# Designing a minibinder against a phasin protein

The target is a phasin protein from Hyphomicrobiales.

Target sequence: MNTPARPPITETLSPLERELLGYVETLMNTLQSGTAQFEALEKRSTDMIERRQAALEGSLKSLIASQATFMNAWLASGNHSSDTASTELAEAFALLEQADAMLETVAPQM

Starting binder: PSQEEIVRELERIARGDVDAADVEEMNRLFLEFVAGMNPDSPADVREANRLGKLVFEAAARVKRRQ

The two are predicted to dock like this:
Amino acid sequence: MNTPARPPITETLSPLERELLGYVETLMNTLQSGTAQFEALEKRSTDMIERRQAALEGSLKSLIASQATFMNAWLASGNHSSDTASTELAEAFALLEQADAMLETVAPQM
Amino acid sequence: PSQEEIVRELERIARGDVDAADVEEMNRLFLEFVAGMNPDSPADVREANRLGKLVFEAAARVKRRQ
């Protein structure tokens, strides 16, 4: 006697109950999909913030390097040949332009 | 001085007939701004870049006259 012919009365689901369980399953799947989408958006937001902060730090480092190079050229122009000062001024300008370029990757111009 | 006061003073010098001493004062003000700014603020970093350009441009004008 291995196969009972019928379930207990309390275990039988009506057609309506089966439809409602199907609806609940659909809602759970929708919620799971929505949770996955939210987690993906959260990761993208975190990655964007990290790229923004790296670009801001890099821009500031290039600006400070530009200022230091400029001051070296400025002091040298009083004591050295113009060739040395011209080279350092060109380098300072390039670092300043690099700082602007890095900043443009993070925020729109106003 | 406040950050706003630093910017106003640097801009005031830049508008005048800038000499070598003025460039050095502008550079001092620029460094003071950088020291007090919020490095995590894109607006503050953008302002720092703008002020650095003012100093560099003033220095280039003085250099051309020498």

Every structure and binding effect described here is computed, not measured.

1. True or false: L31->V, in the binder's second helix, would cost it some binding. The starting design, our parent, has no reliable modelled position on the target, so we cannot say what L31 touches. True, binding is predicted to fall. The variant cannot be placed either, though valine's weaker preference for helices may play a part. We keep leucine.

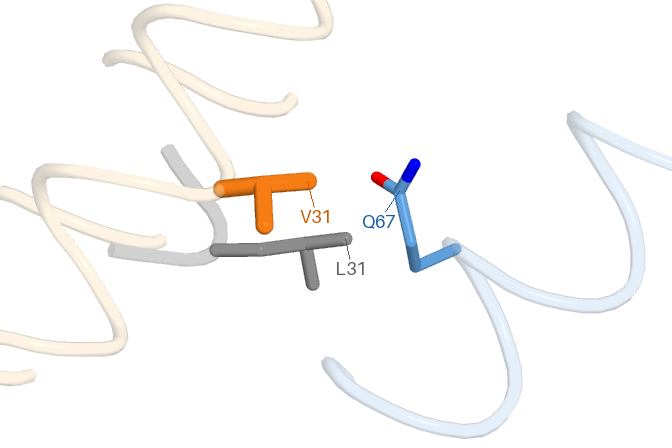
Binder mutation L31->V is shown with the old side chain in gray, the new one in orange and target Q67 in blue. These views use one predicted model apiece and draw its polar contacts as dashes; the discussion ignores those that don't recur across predictions.

2. Is E24->A, at another second-helix position with unknown partners, harmful or helpful? Harmful, the prediction says. Alanine removes a negative charge and most of the side chain, but the binder's position remains uncertain, so no contact explains the loss. The parent stands.

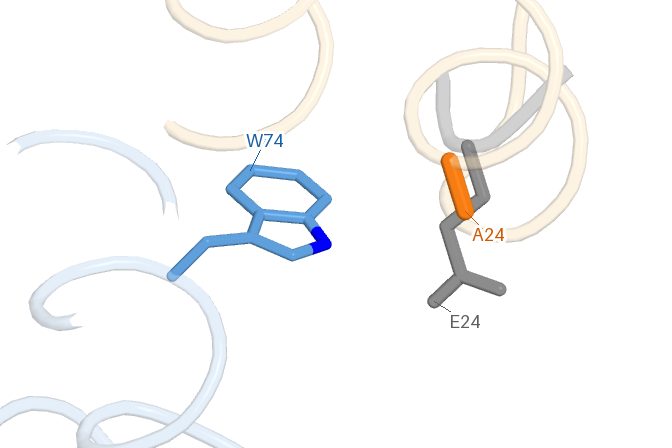
Binder mutation E24->A is shown with target W74.

3. Does P39->W make the binder stick better? This proline lies in the loop between the second and third helices, and its contacts are likewise unknown. No, predicted binding stays roughly where it was. The large aromatic ring does not settle the binder onto the target, and we leave it behind.

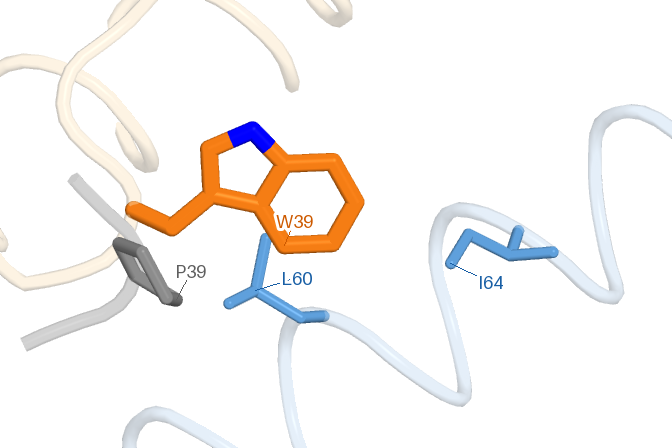
Binder mutation P39->W is shown with target L60 and I64.

4. Could N27->Y and F30->Y in the second helix, with A59->L in the third, cost the binder some grip? Again we have no dependable contacts for the old residues. Yes, the computed grip loosens. All three side chains grow, but with simultaneous mutations and no trustworthy complex, we cannot single out a cause. None is kept.

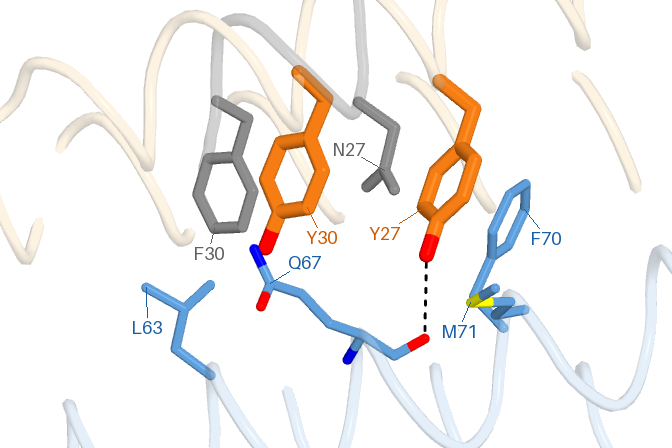
Binder mutations N27->Y and F30->Y are shown with target L63, Q67, F70 and M71.

5. True or false: D40->A, at a loop residue with no established partner, would cost some binding. True, the prediction is for weaker binding. This variant also lacks a clear position on the target. An aspartate just before a helix often stabilizes its first turn, which is one possible reason, and D40 stays.

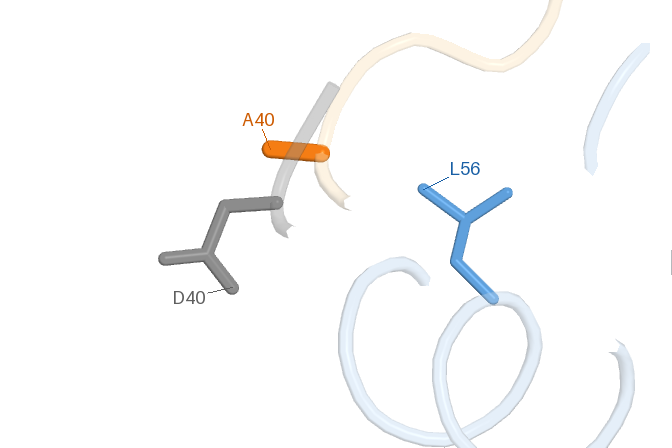
Binder mutation D40->A is shown with target L56.

6. Is P42->I harmful or helpful? The proline sits at the start of the third helix, its contacts undetermined. Helpful, and by a large predicted margin. The binder now takes a definite position, with I42 against target R52, L56, V106 and A107. A branched hydrocarbon probably suits this largely nonpolar patch, where distant stretches of the target chain meet. This variant becomes the parent.

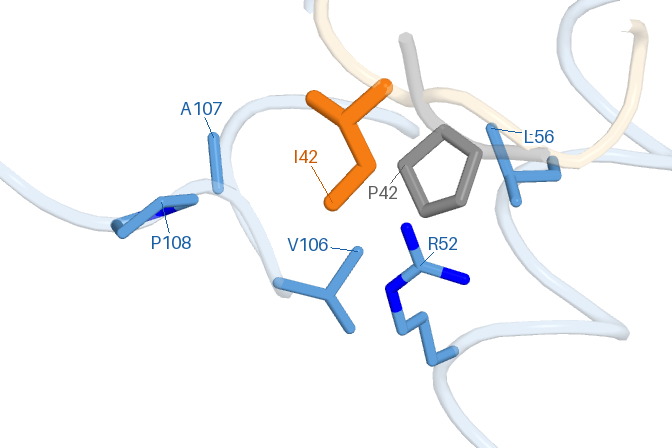
Binder mutation P42->I is shown with target R52, L56, V106 and A107.

7. Do E24->R in the second helix and F56->L and K63->I in the third make the binder stick better? In the parent, E24 rests against target W74 and hydrogen-bonds to it, F56 touches target S66, F70, A92, F93 and L96, and K63 meets target W74 and S77. Yes, predicted binding improves greatly. R24 only grazes target W74, L56 keeps the old partners except S66, and I63 adds target A73. Elsewhere, binder V23 reaches target F70 and binder A60 reaches target L89 and F93, while binder K53 loses a salt bridge to target E97. The nonpolar faces may fit together more closely, though no single mutation can take the credit. All three pass into the new parent.

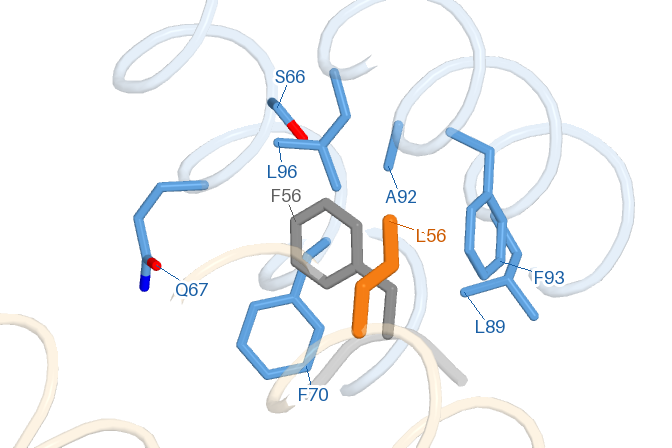
Binder mutation F56->L is shown with target S66, F70, A92, F93 and L96.

8. Could N49->Y cost the binder some grip? From the third helix, the asparagine hydrogen-bonds to target S59 and D100. Yes, the predicted grip loosens sharply. The binder can no longer be placed with confidence. A short amide seems well matched to these polar partners, whereas tyrosine is probably too bulky and holds its hydroxyl too far out to substitute. We keep N49.

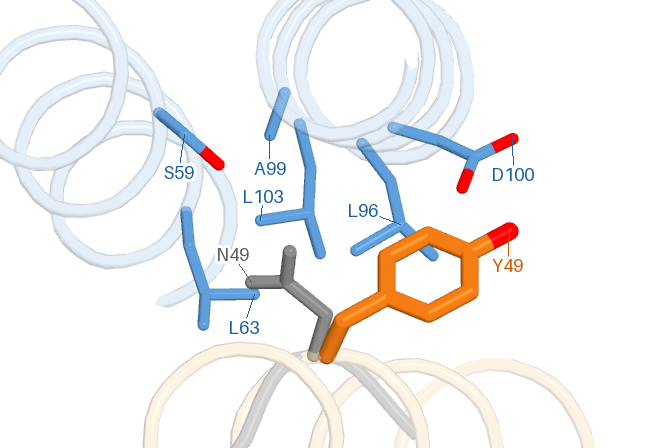
Binder mutation N49->Y is shown with target S59, L63, L96, D100 and L103.

9. True or false: A20->Y, where the second helix touches target W74, would cost some binding. True, modelled binding declines. Tyrosine meets the same tryptophan and finds no new partner, so its bulk may be awkward to accommodate and bring nothing in return. Alanine remains.

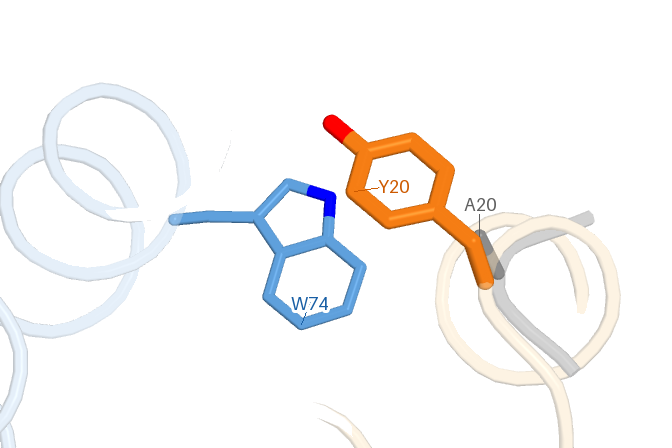
Binder mutation A20->Y is shown with target W74.

10. Is the combination of A20->Y, E57->V and I63->F harmful or helpful? A20 touches target W74, and on the third helix E57 touches target F93 and I63 touches target A73, W74 and S77. Very harmful, by prediction. Y20 adds a hydrogen bond to target H80, V57 stays on target F93, and F63 trades target A73 for A85 and L89, while binder A60 loses that leucine. The larger rings may disturb the fit despite their new contacts. A20->Y is unfavorable alone, but we cannot divide the further loss among the mutations. The parent is unchanged.

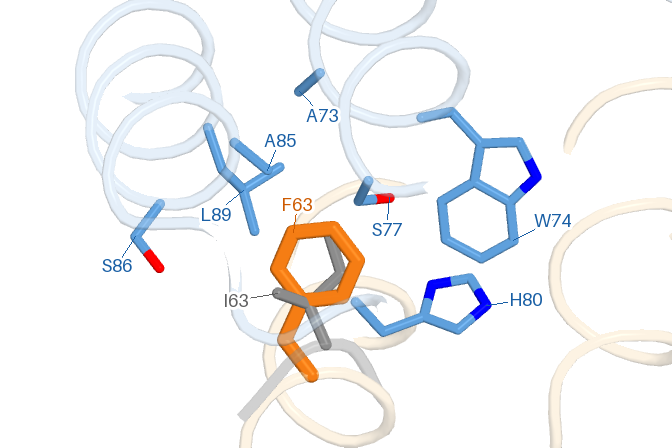
Binder mutation I63->F is shown with target A73, W74, S77, A85 and L89, with the parent overlaid on the variant's pose.

11. Does P39->W make the present parent stick better? Here the loop proline just brushes target L56 and L60. No, predicted binding gets worse. Tryptophan reaches target G34, Q37 and L60, and the surroundings shift. Binder D40 gains a salt bridge to target R52, and binder I42 leaves target L56 for L103 and V106. Binder M37 and A60 lose target L60 and F93, respectively. The mutation is about neutral in variant 3, so perhaps it carries a cost only when there is a settled fit to disturb. Proline stays.

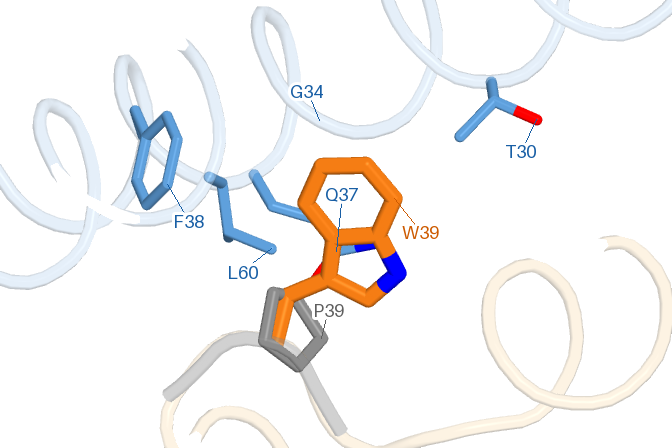
Binder mutation P39->W is shown with target G34, Q37 and L60, with the parent overlaid on the variant's pose.

12. Could A20->S, at the alanine beside target W74, cost the binder some grip? No, the computed grip stays about as before. Serine keeps the contact with the tryptophan. Set beside the tyrosine variants, this suggests that small size matters more here than polarity. With no clear gain, we keep alanine.

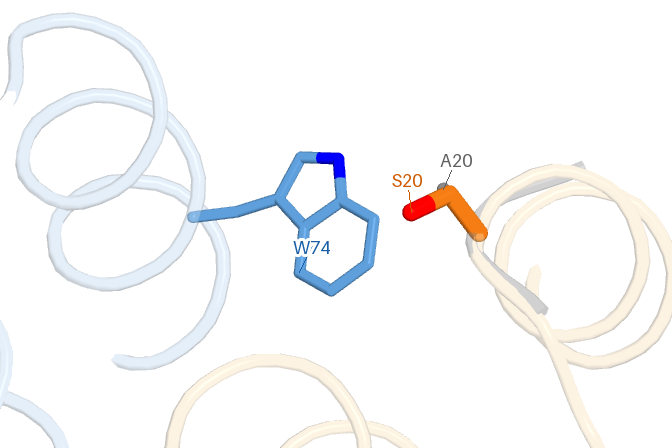
Binder mutation A20->S is shown with target W74.

13. True or false: F30->I, L31->H and A60->E together would cost some binding. On the second helix, F30 lies against target L63 and Q67, and L31 against the same glutamine. On the third, A60 meets target L89 and F93. True, binding is expected to weaken. I30 and H31 only skim target Q67, while E60 keeps alanine's partners. Thinner packing, a charge beside nonpolar residues, or both could be responsible. We carry none forward.

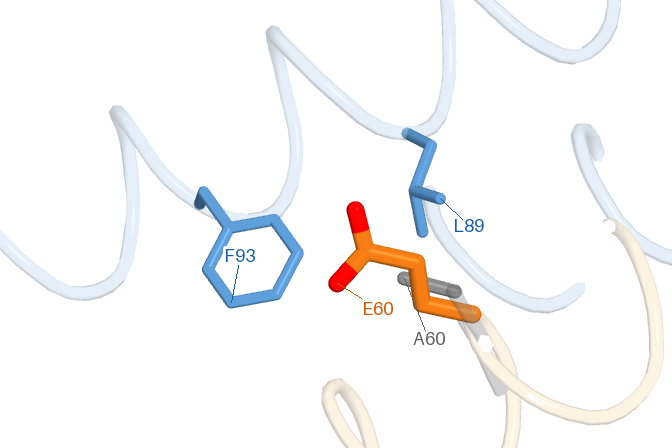
Binder mutation A60->E is shown with target L89 and F93.

14. Is R46->P harmful or helpful? This third-helix arginine lies along target L103 and M110. Strongly harmful, the computation says. Proline retains only L103, and farther along the helix binder A60 loses target L89 and F93. Proline lacks the backbone hydrogen that a helix needs beyond its first turn, so a distorted helix could explain these distant losses. R46 stays.

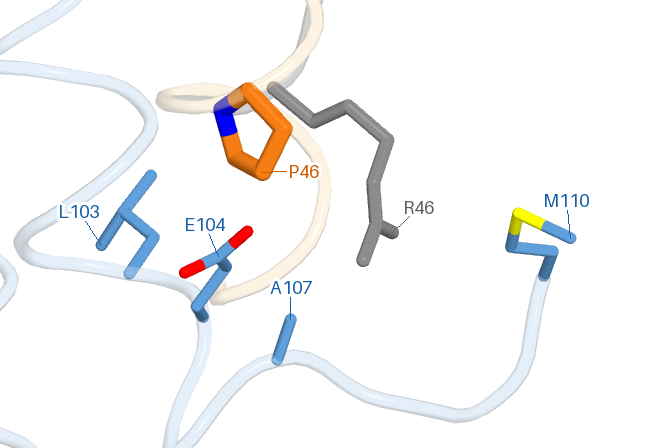
Binder mutation R46->P is shown with target L103, E104, A107 and M110.

15. Does G52->H make the binder stick better? Midway along the third helix, the glycine makes only faint contact with target L63 and L96. Yes, predicted binding improves. Histidine nestles among target L63, S66, Q67 and L96 and hydrogen-bonds to the serine. Binder R46 gains a salt bridge to target E104, and binder R24 and N49 settle against target W74 and L96, respectively, although binder M37 and A60 lose contacts. The ring probably fills a gap whose partly polar lining suits it. This variant becomes the parent.

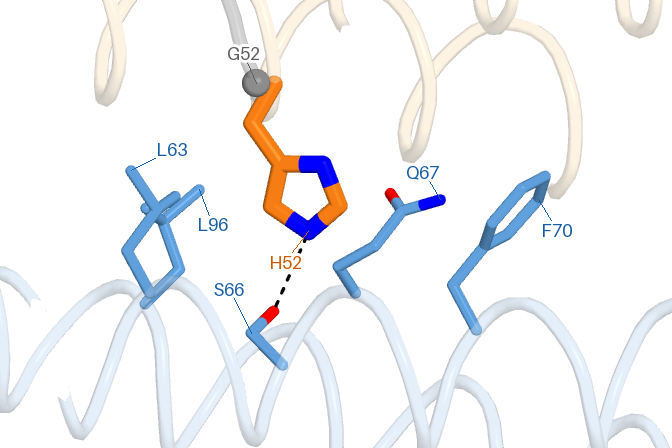
Binder mutation G52->H is shown with target L63, S66, Q67, F70 and L96.

16. Could V62->F, late in the third helix where valine touches target W74, cost some grip? No, the modelled grip is much the same. Phenylalanine also meets W74, but binder I63 loses that tryptophan and binder Q66 loses its hydrogen bond to target S77. Whatever the ring adds may be offset by its neighbors' losses. We keep valine.

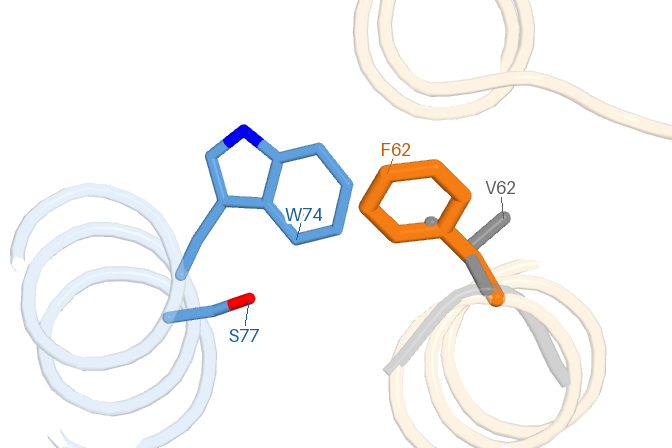
Binder mutation V62->F is shown with target W74 and S77.

17. True or false: A59->L on its own would cost some binding. This third-helix alanine faces target F70 and W74. False; predicted binding is retained. Leucine adds target A73 and L89, and binder L56 also reaches L89, but binder V62 and I63 come away from target W74. The packing seems to be redistributed without net benefit, and the parent stands.

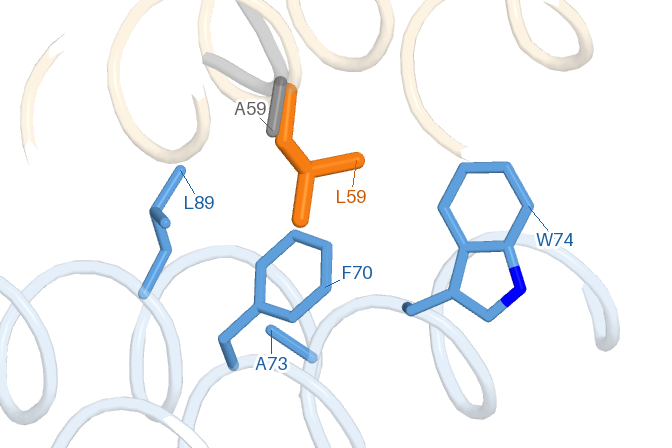
Binder mutation A59->L is shown with target F70, A73, W74 and L89.

18. Is P39->I, at the loop proline that grazes target L56 and L60, harmful or helpful? Neither, according to the prediction. Isoleucine touches the same leucines just as lightly, and binder R24 slips away from target W74. The position probably lies too near the rim for this side chain to bury much surface. Proline remains.

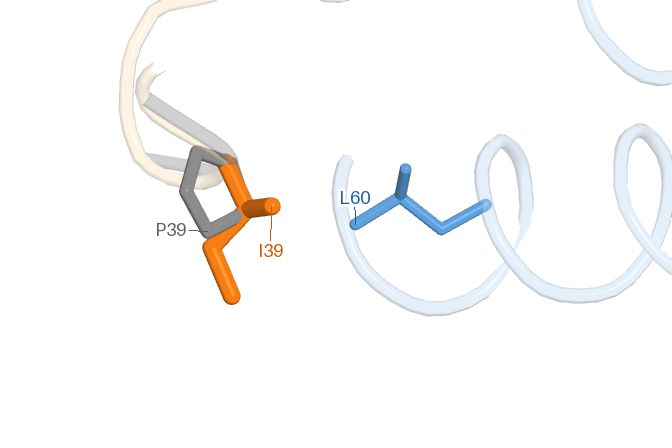
Binder mutation P39->I is shown with target L60.

19. Do V23->E, I42->V and A59->G together make the binder stick better? V23, on the second helix, and A59 both touch target F70 and W74, while I42 now meets target R52, L56, L103, V106 and M110. No, computed binding stays roughly level. E23 keeps both aromatic partners, G59 scarcely reaches them, and V42 retains only target L56 and L103. Binder R24 and V55 lose contacts too. In return, binder H52 hydrogen-bonds to target Q67, and binder M37 and A60 regain target L60 and L89, respectively. Gains and losses may cancel, but the individual effects are unresolved. The parent stays.

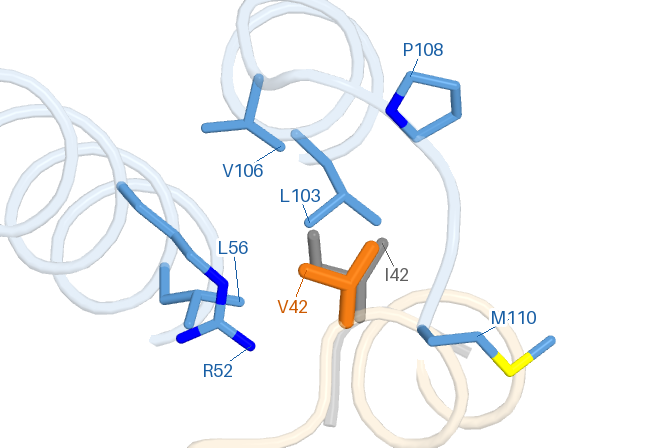
Binder mutation I42->V is shown with target R52, L56, L103, V106 and M110.

The best design in the series is variant 15, which carries E24->R, P42->I, G52->H, F56->L and K63->I and is predicted to bind far better than the start.

Final binder: PSQEEIVRELERIARGDVDAADVREMNRLFLEFVAGMNPDSIADVREANRLHKLVLEAAARVIRRQ

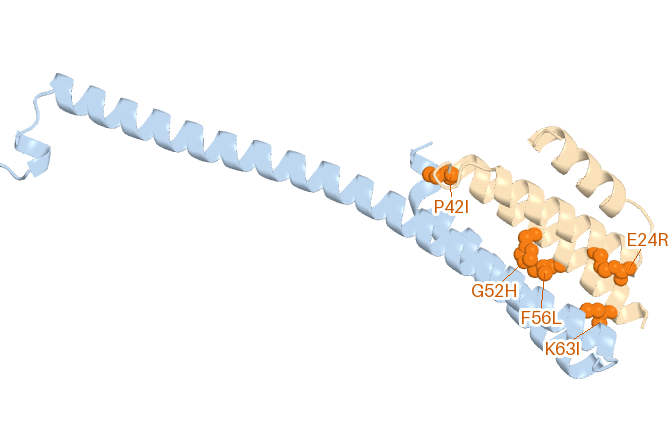
The final complex is shown with the target in pale blue, the binder in pale orange and the side chains that differ from the start as orange spheres.

So what does this target want from a binder? The predictions favor a third helix that lies along the target's helices, with nonpolar contacts toward each end and polar ones in the middle. Binder position 42 favors a branched hydrophobic residue against target L56, L103 and V106. Isoleucine has the direct evidence, and valine is tolerated in one combination. In the middle, the favored residues are a compact asparagine at 49, bonding to target S59 and D100, and a histidine at 52, filling the space by target S66. Farther along, binder L56 meets target F70, A92, F93 and L96, and binder I63 meets target W74 and S77, though their predicted benefit is shown only jointly with binder R24.

On the second helix, the predictions favor a small residue at 20 and support keeping F30 and L31 against target Q67. They argue against tyrosine at binder positions 20 and 49, proline at 46, alanine at 24 or 40 in the starting design, and tryptophan at 39 once the binder is seated. Extra bulk at 59 or 62 brings no predicted gain, so a new contact is best judged together with the ones it displaces.